# Substitutions in a nanobody against a Legionella leucine-rich repeat protein

The target was a leucine-rich repeat-containing protein from Legionella pneumophila, possibly a single domain of it.

Target sequence: MITTEILNIKNELIKRINTCSTQSDSRLDLSSLDLDRLSIDGLIETMQKIPKSVTTLNLSDNGLYQLGTEHLAAALTRLPKASPRLI

Starting nanobody, numbered sequentially along the chain: QVQLQESGGGLVQAGGSLRLSCAASGSSIENAVLGWYRQAPGKQREFVAISGNVGTDYAGSVKGRFTISRDNAKNTVYLQMNSLEPEDTAVYYCNVFQKKRDYWGQGTQVTVSA

The predicted pose of the binder on its target:
Amino acid sequence: MITTEILNIKNELIKRINTCSTQSDSRLDLSSLDLDRLSIDGLIETMQKIPKSVTTLNLSDNGLYQLGTEHLAAALTRLPKASPRLI
Amino acid sequence: QVQLQESGGGLVQAGGSLRLSCAASGSSIENAVLGWYRQAPGKQREFVAISGNVGTDYAGSVKGRFTISRDNAKNTVYLQMNSLEPEDTAVYYCNVFQKKRDYWGQGTQVTVSA
């Protein structure tokens, strides 16, 4: 069941990723979006949408340390091509 | 600046369909993130649909029944609403997000009678 909070997070992700893609930015800031509330599948889906032009990805302040290393690694392996620098 | 004008709302019986239109002026919506939100009396505005170059998503309560689309030549956003239910009764707002700013229309009323 998707709550209003989850939908708000997903919508903000679409906005930030779309802006990054449209402007061909090499830096994508996804900080402070409560990404730890997403399911693992939702986080994986998000990583797959990140443009290949991104070389610096800011994921700070999302509570991701609470997911454990296996779940976080599973999501990060779904980044498109070259691994961006993670903040 | 982007100005938005919604149209196409009205009264419809349950099970019916409506298509909402949102004409944009002032800037092209081609690369914008487009959205529809709604607000029923006494409730907070809630998300309905969003569409950008990187994806499209819907609220669970409308998925499969509603479709957001755009016509870049007409600079217009659409919401096709099928299988309408009384719970869909609300004021519907068009949203355009562009250059880090949100633009909103004034809303159009949709009323679904049993």
């Amino acid at each position: 069941m998707i709550t209003t909070e989850i939908l708000n997070i997903k919508n903000e992700l679409i906005k930030r990723i779309n802006t990054c893609s449209t402007q061909s930015d090499s830096r994508l800031d996804l900080s402070s979006l409560d990404l730890d509330r997403l399911s693992i599948d939702g986080l994986i889906e998000t990583m797959q949408k990140i443009p290949k032009s991104v070389t610096t990805l800011n994921l700070s302040d999302n509570g991701l340390y609470q997911l454990g290393t296996e779940h976080l690694a599973a999501a990060l392996t779904r980044l498109p091509k070259a691994s961006p620098r993670l903040i | 600046q982007v100005q938005l004008q919604e149209s196409g709302g009205g009264l419809v019986q349950a099970g019916g369909s409506l298509r909402l239109s949102c004409a944009a002026s002032g800037s092209s919506i081609e690369n914008a993130v487009l959205g529809w939100y709604r607000q029923a009396p006494g409730k907070q505005r809630e998300f309905v649909a969003i569409s950008g170059n990187v994806g499209t998503d819907y609220a669970g309560s409308v998925k499969g029944r509603f479709t957001i689309s755009r016509d870049n030549a007409k600079n217009t956003v659409y919401l096709q609403m099928n299988s309408l239910e009384p719970e869909d009764t609300a004021v519907y707002y068009c949203n355009v997000f562009q250059k880090k700013r949100d633009y909103w229309g004034q809303g159009t009323q949709v009323t679904v009678s049993a």

All structures and outcomes here are computed predictions, and none was measured in the laboratory.

## Step 1: Phe97 to Glu

Changing Phe97 to Glu in CDR3 gave a nanobody predicted to bind worse than the template, meaning the best design so far. The phenyl ring had rested against target Lys15, whereas the variant could not be placed with confidence. Glutamate might seem a natural partner for lysine, but the ring's contact with the lysine's hydrocarbon stem probably mattered more.

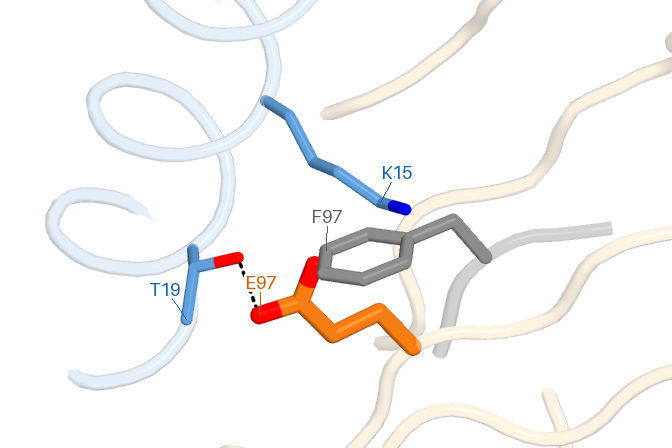
Phe97 to Glu beside target Lys15 and Thr19, with the old side chain gray, the new one orange and target residues blue. Only one of the repeated predictions is pictured each time, with dashes for its possible hydrogen bonds; a bond that most other predictions lack is treated as absent in the text.

## Step 2: Tyr58 to Arg and Phe97 to Ile

Predicted affinity decreased with Tyr58 to Arg in CDR2 and Phe97 to Ile, and no reliable pose emerged. Tyr58 had made no lasting target contact, while Phe97 had lain against target Lys15. Isoleucine is nonpolar but lacks a flat face, a possible cost that could not be separated from the arginine's effect.

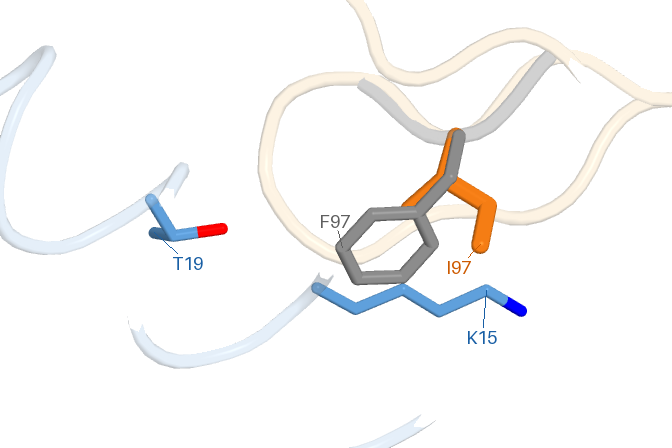
Phe97 to Ile, overlaid on the template's pose, with target Lys15 and Thr19.

## Step 3: Asp57 to Pro and Asp102 to Leu

Together, Asp57 to Pro in CDR2 and Asp102 to Leu in CDR3 ranked worse. The aspartates had formed salt bridges with target Lys10 and Lys15, respectively. Neither replacement carries a charge, and proline also restricts the backbone. Either could explain why the binding mode became uncertain.

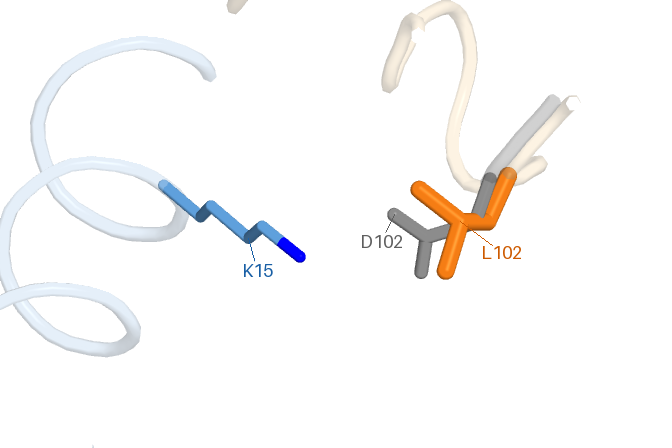
Asp102 to Leu, overlaid on the template's pose, with target Lys15.

## Step 4: Val54 to Phe

With Val54 to Phe in CDR2, the nanobody was predicted to bind worse. Valine had nestled against Ile14, Ile17 and Asn18 on a target helix. The variant had no dependable pose, perhaps because the larger ring did not fit the interface as it was then arranged.

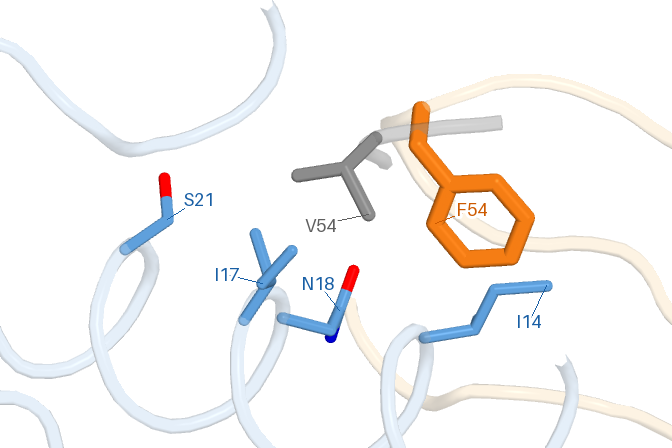
Val54 to Phe near target Ile14, Ile17, Asn18 and Ser21.

## Step 5: Ile50 to Ser and Tyr58 to Val

The CDR2 pair Ile50 to Ser and Tyr58 to Val lowered predicted affinity and left the pose unresolved. Ile50 had covered target Asn11, Ile14 and Lys15, a surface that small, polar serine could hardly fill. That made it the likelier cause, although Tyr58 might have supported the nanobody without steadily touching the target.

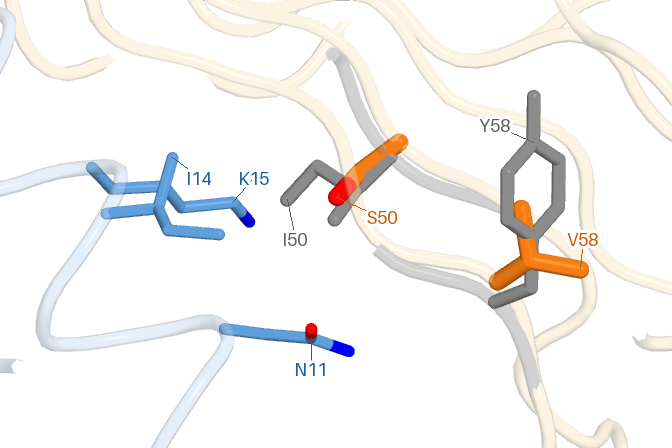
Ile50 to Ser and Tyr58 to Val, overlaid on the template's pose, with target Asn11, Ile14 and Lys15.

## Step 6: Phe97 to Gln

Phe97 to Gln ranked worse. The ring's contact with target Lys15 gave way to a complex that could not be modelled reliably. Since neutral glutamine fell short as glutamate had, the common problem was probably the missing ring more than any added charge.

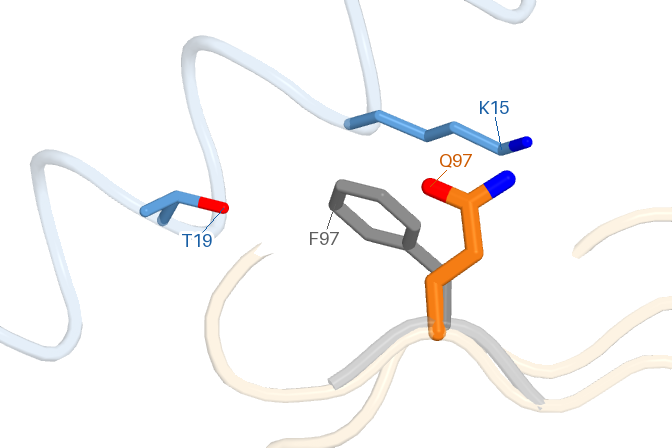
Phe97 to Gln, overlaid on the template's pose, with target Lys15 and Thr19.

## Step 7: Gly52 to Ser

Gly52 to Ser in CDR2 left predicted affinity about the same. Glycine had only grazed target Asn18, and serine settled against it, but the nanobody's Val54 lost contact with target Ile14. Gain and loss may have cancelled, and the template was retained.

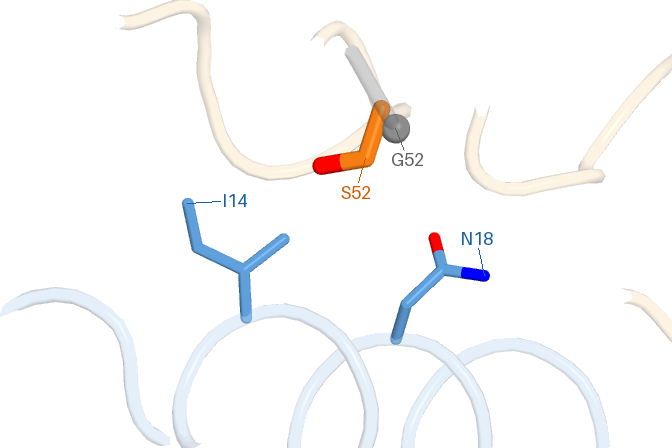
Gly52 to Ser with target Ile14 and Asn18.

## Step 8: Tyr58 to Leu

After Tyr58 to Leu, the design ranked about level with the template, which stayed in place. Unlike tyrosine, leucine brushed target Leu7, while the nanobody's Ile50 slipped off target Ile14. Position 58 apparently did not need an aromatic ring.

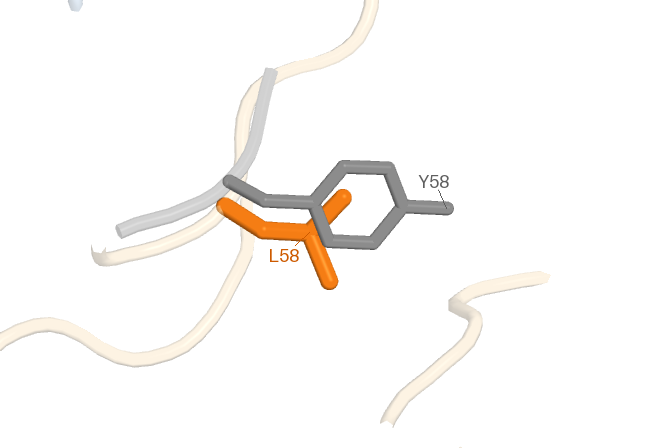
Tyr58 to Leu, with no target residue near enough to be drawn.

## Step 9: Asn53 to Val and Lys99 to Asn

Asn53 to Val in CDR2 and Lys99 to Asn in CDR3 made little difference to predicted binding and were not kept. Valine preserved the hydrogen bond from the nanobody's backbone to target Asn18, which needs no particular side chain, and added contact with target Thr22. Asn99 just reached target Gln23, where lysine had made no steady contact.

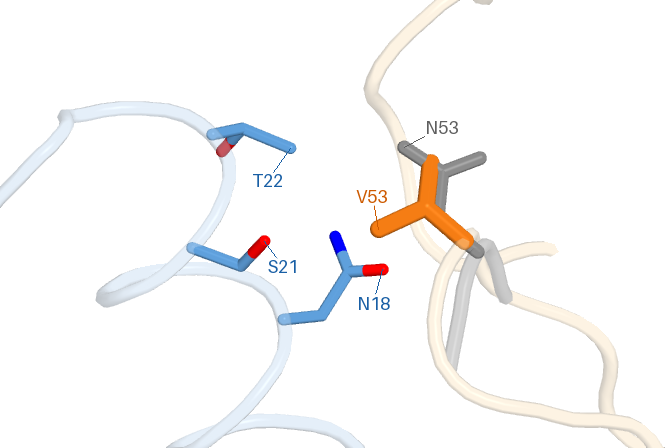
Asn53 to Val with target Asn18, Ser21 and Thr22.

## Step 10: Gly52 to Ser and Lys100 to Tyr

Combining Gly52 to Ser with Lys100 to Tyr in CDR3 increased predicted affinity greatly, and this design became the template. Lys100 had scarcely reached target Thr19. Tyrosine lay against target Arg16, Thr19, Cys20 and Asp25, and hydrogen-bonded to Asp25 and the Cys20 backbone. Its ring and hydroxyl suited a site offering both packing surface and polar partners.

Ser52 again met target Asn18. Elsewhere, the nanobody's Asn95 gained a hydrogen bond to target Lys15, and its Phe97 reached target Arg16. Less favorably, its Asp102 came near the like-charged target Glu12, and its Val54 drew away from target Ile14, Ile17 and Asn18. Because Ser52 alone had changed little, tyrosine probably drove the gain, though the two may have cooperated.

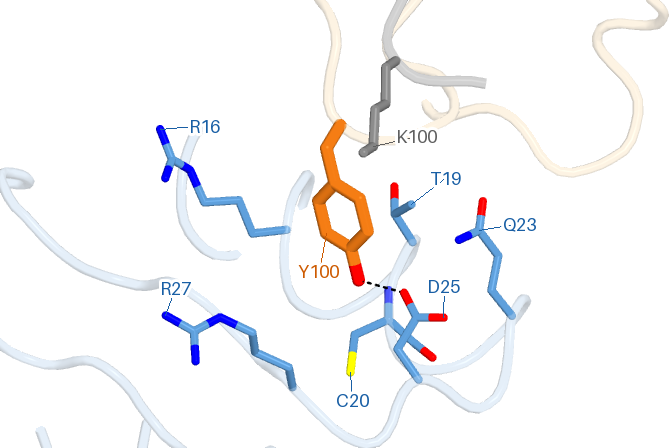
Lys100 to Tyr among target Arg16, Thr19, Cys20, Gln23, Asp25 and Arg27.

## Step 11: Val33 to Leu and Ile50 to Val

Val33 to Leu in CDR1, paired with Ile50 to Val, ranked far worse than the new template and yielded no trustworthy pose. Val33 had sat against target Lys15 and Asn18, and Ile50 against target Asn11 and Ile14. Both substitutions preserved nonpolar character, suggesting that shape mattered at one or both positions.

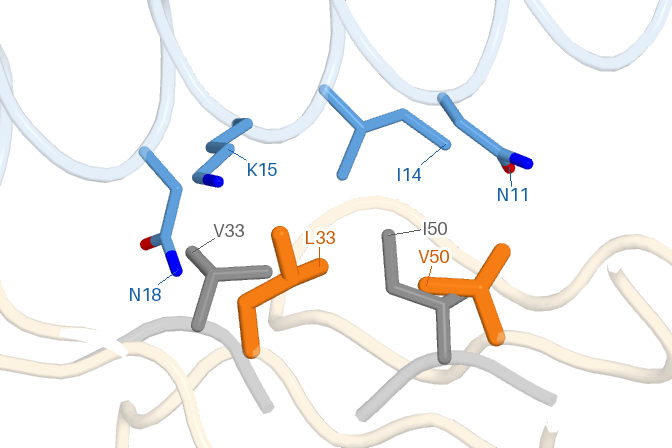
Val33 to Leu and Ile50 to Val with target Asn11, Ile14, Lys15 and Asn18.

## Step 12: Asp102 to Gln

Predicted affinity fell sharply with Asp102 to Gln, and the nanobody's placement became uncertain. Removing the charge would relieve repulsion from target Glu12, but it also ruled out the salt bridge with target Lys15. The bridge seemed to be worth much more than the repulsion cost.

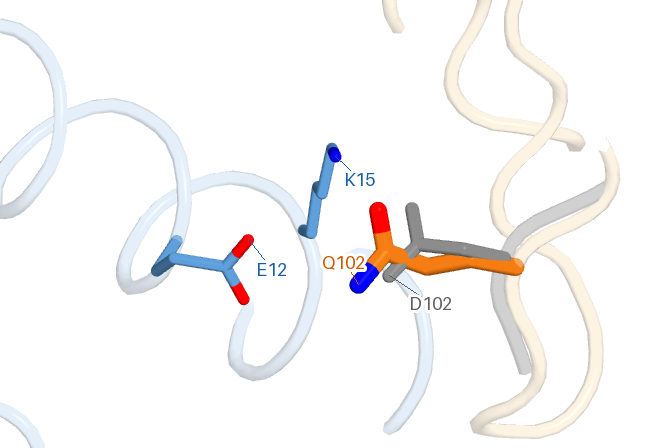
Asp102 to Gln, overlaid on the template's pose, with target Glu12 and Lys15.

## Step 13: Ser52 to Arg and Val54 to Thr

The variant carrying Ser52 to Arg and Val54 to Thr was predicted to bind far worse. Ser52 had pressed against target Asn18, which Val54 only skimmed, and no convincing pose remained. Bulky arginine may have crowded the helix, but threonine's added polarity could also have contributed.

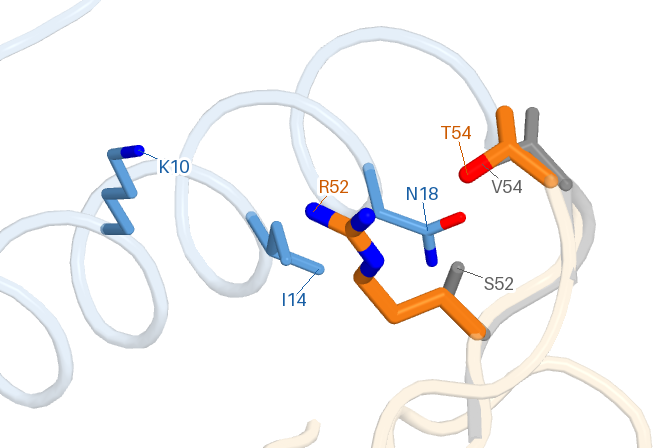
Ser52 to Arg and Val54 to Thr, overlaid on the template's pose, with target Lys10, Ile14 and Asn18.

## Step 14: Asp57 to Asn

Asp57 to Asn ranked far worse, with no settled pose. In this template, Asp57 no longer held its salt bridge to target Lys10 or any other steady target contact, so the contacts did not explain the result.

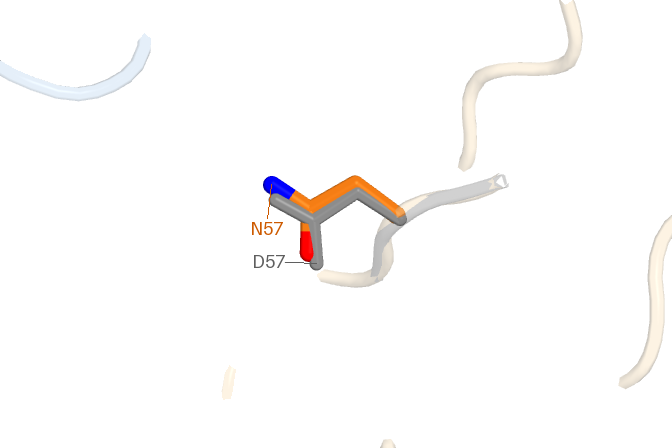
Asp57 to Asn, overlaid on the template's pose, with no target residue close enough to show.

## Step 15: Val54 to Phe

On the current template, Val54 to Phe was predicted to bind better, and it was carried forward. Where valine had only skimmed target Asn18, the ring reached target Ile17, Asn18 and Lys49. The nanobody's Asn53 gained a further hydrogen bond to target Asn18, while its Ser52 eased away from that residue.

The same substitution had ranked worse in step 4. Step 10 had since loosened valine's contact with the helix, plausibly opening room for a ring. A substitution's value can depend on those made before it.

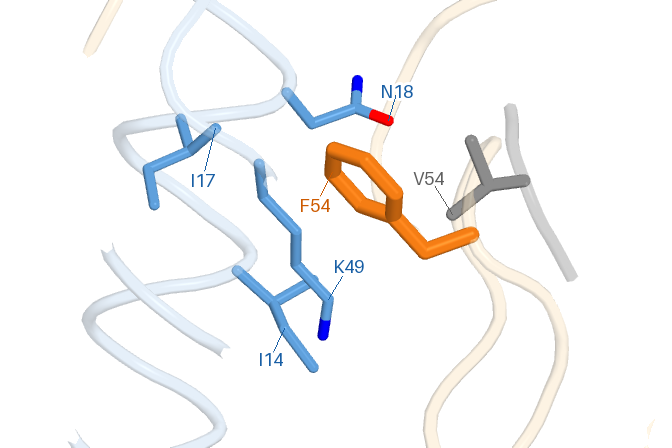
Val54 to Phe with target Ile14, Ile17, Asn18 and Lys49.

## Step 16: Asn31 to Thr and Val33 to His

In CDR1, Asn31 to Thr with Val33 to His caused a large decrease in predicted affinity. Asn31 had made a backbone hydrogen bond to target Asn18 and leaned on target Thr22, whereas threonine hardly touched either. Histidine kept valine's contact with target Lys15 but traded Asn18 for Ile14. The nanobody's Ser52 returned to target Asn18, yet the pair probably weakened CDR1's hold on that residue too much.

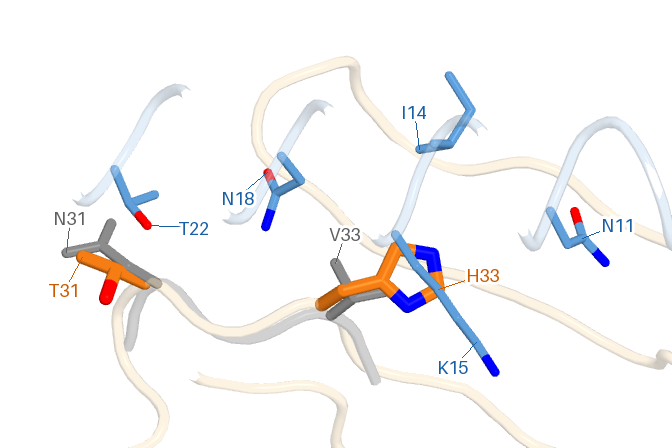
Asn31 to Thr and Val33 to His with target Asn11, Ile14, Lys15, Asn18 and Thr22.

## Step 17: Asn53 to Ile and Tyr100 to Arg

Asn53 to Ile with Tyr100 to Arg ranked worse. Isoleucine kept the backbone hydrogen bond and packing with target Asn18 but lost the side-chain hydrogen bond. Arginine formed a salt bridge with target Asp25, giving up tyrosine's contacts with target Arg16, Thr19 and the Cys20 backbone. The nanobody's Asp102 also moved clear of target Glu12. These electrostatic gains apparently did not cover the combined losses.

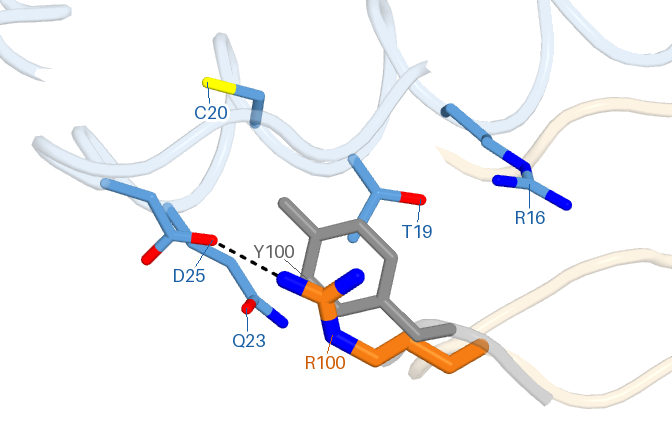
Tyr100 to Arg with target Arg16, Thr19, Cys20, Gln23 and Asp25.

## Step 18: Ser52 to Gln

Ser52 to Gln was predicted to bind far worse. Glutamine packed against target Ile14 and Asn18, which serine had only brushed, and the nanobody's Ile50 regained target Ile14. However, its Asn53 lost the added hydrogen bond to target Asn18, and its Phe54 came off target Ile17 and Asn18. The longer side chain seemed to win contacts at its neighbors' expense.

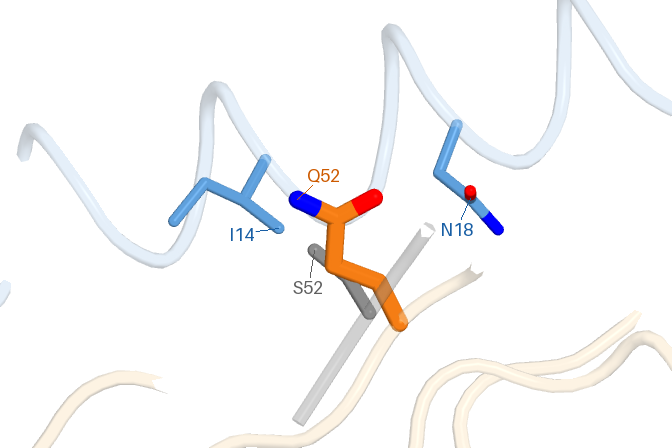
Ser52 to Gln with target Ile14 and Asn18.

## The final design and what the target favors

The best design came from step 15 and carried Gly52 to Ser, Val54 to Phe and Lys100 to Tyr. It ranked far better than the starting nanobody, with a moderately confident predicted interface.

Final sequence: QVQLQESGGGLVQAGGSLRLSCAASGSSIENAVLGWYRQAPGKQREFVAISSNFGTDYAGSVKGRFTISRDNAKNTVYLQMNSLEPEDTAVYYCNVFQKYRDYWGQGTQVTVSA

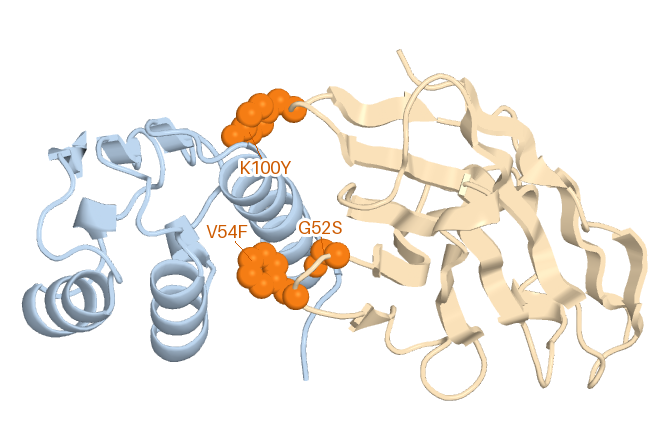
The whole final complex, with the target pale blue, the nanobody pale orange and side chains that differ from the start as orange spheres.

The predictions favored a nanobody that gripped the target helix around Lys15 and Asn18. Target Lys15 was best served by an aromatic ring at nanobody position 97, a negative charge at 102 and a hydrogen bond from Asn95. Target Asn18 took backbone hydrogen bonds from the nanobody's Asn31 and Asn53, plus one from the Asn53 side chain. The nanobody's Val33 lay against both target residues, while its Ile50 and framework Phe47 covered target Asn11, with Phe47 also reaching target Leu7.

Aromatic side chains extended this core. Tyrosine at nanobody position 100 combined packing on target Arg16 and Thr19 with hydrogen bonds to Cys20 and Asp25. Phenylalanine at 54 reached target Ile17 and Lys49, but was favored only once Ser52 and Tyr100 were present.

The predictions argued against long side chains at nanobody position 52, losing the ring at 97, and neutralizing Asp102 or Asp57, the last for reasons the contacts left unclear. They also favored leaving Asn31, Val33 and Ile50 alone, although those were changed only in paired substitutions.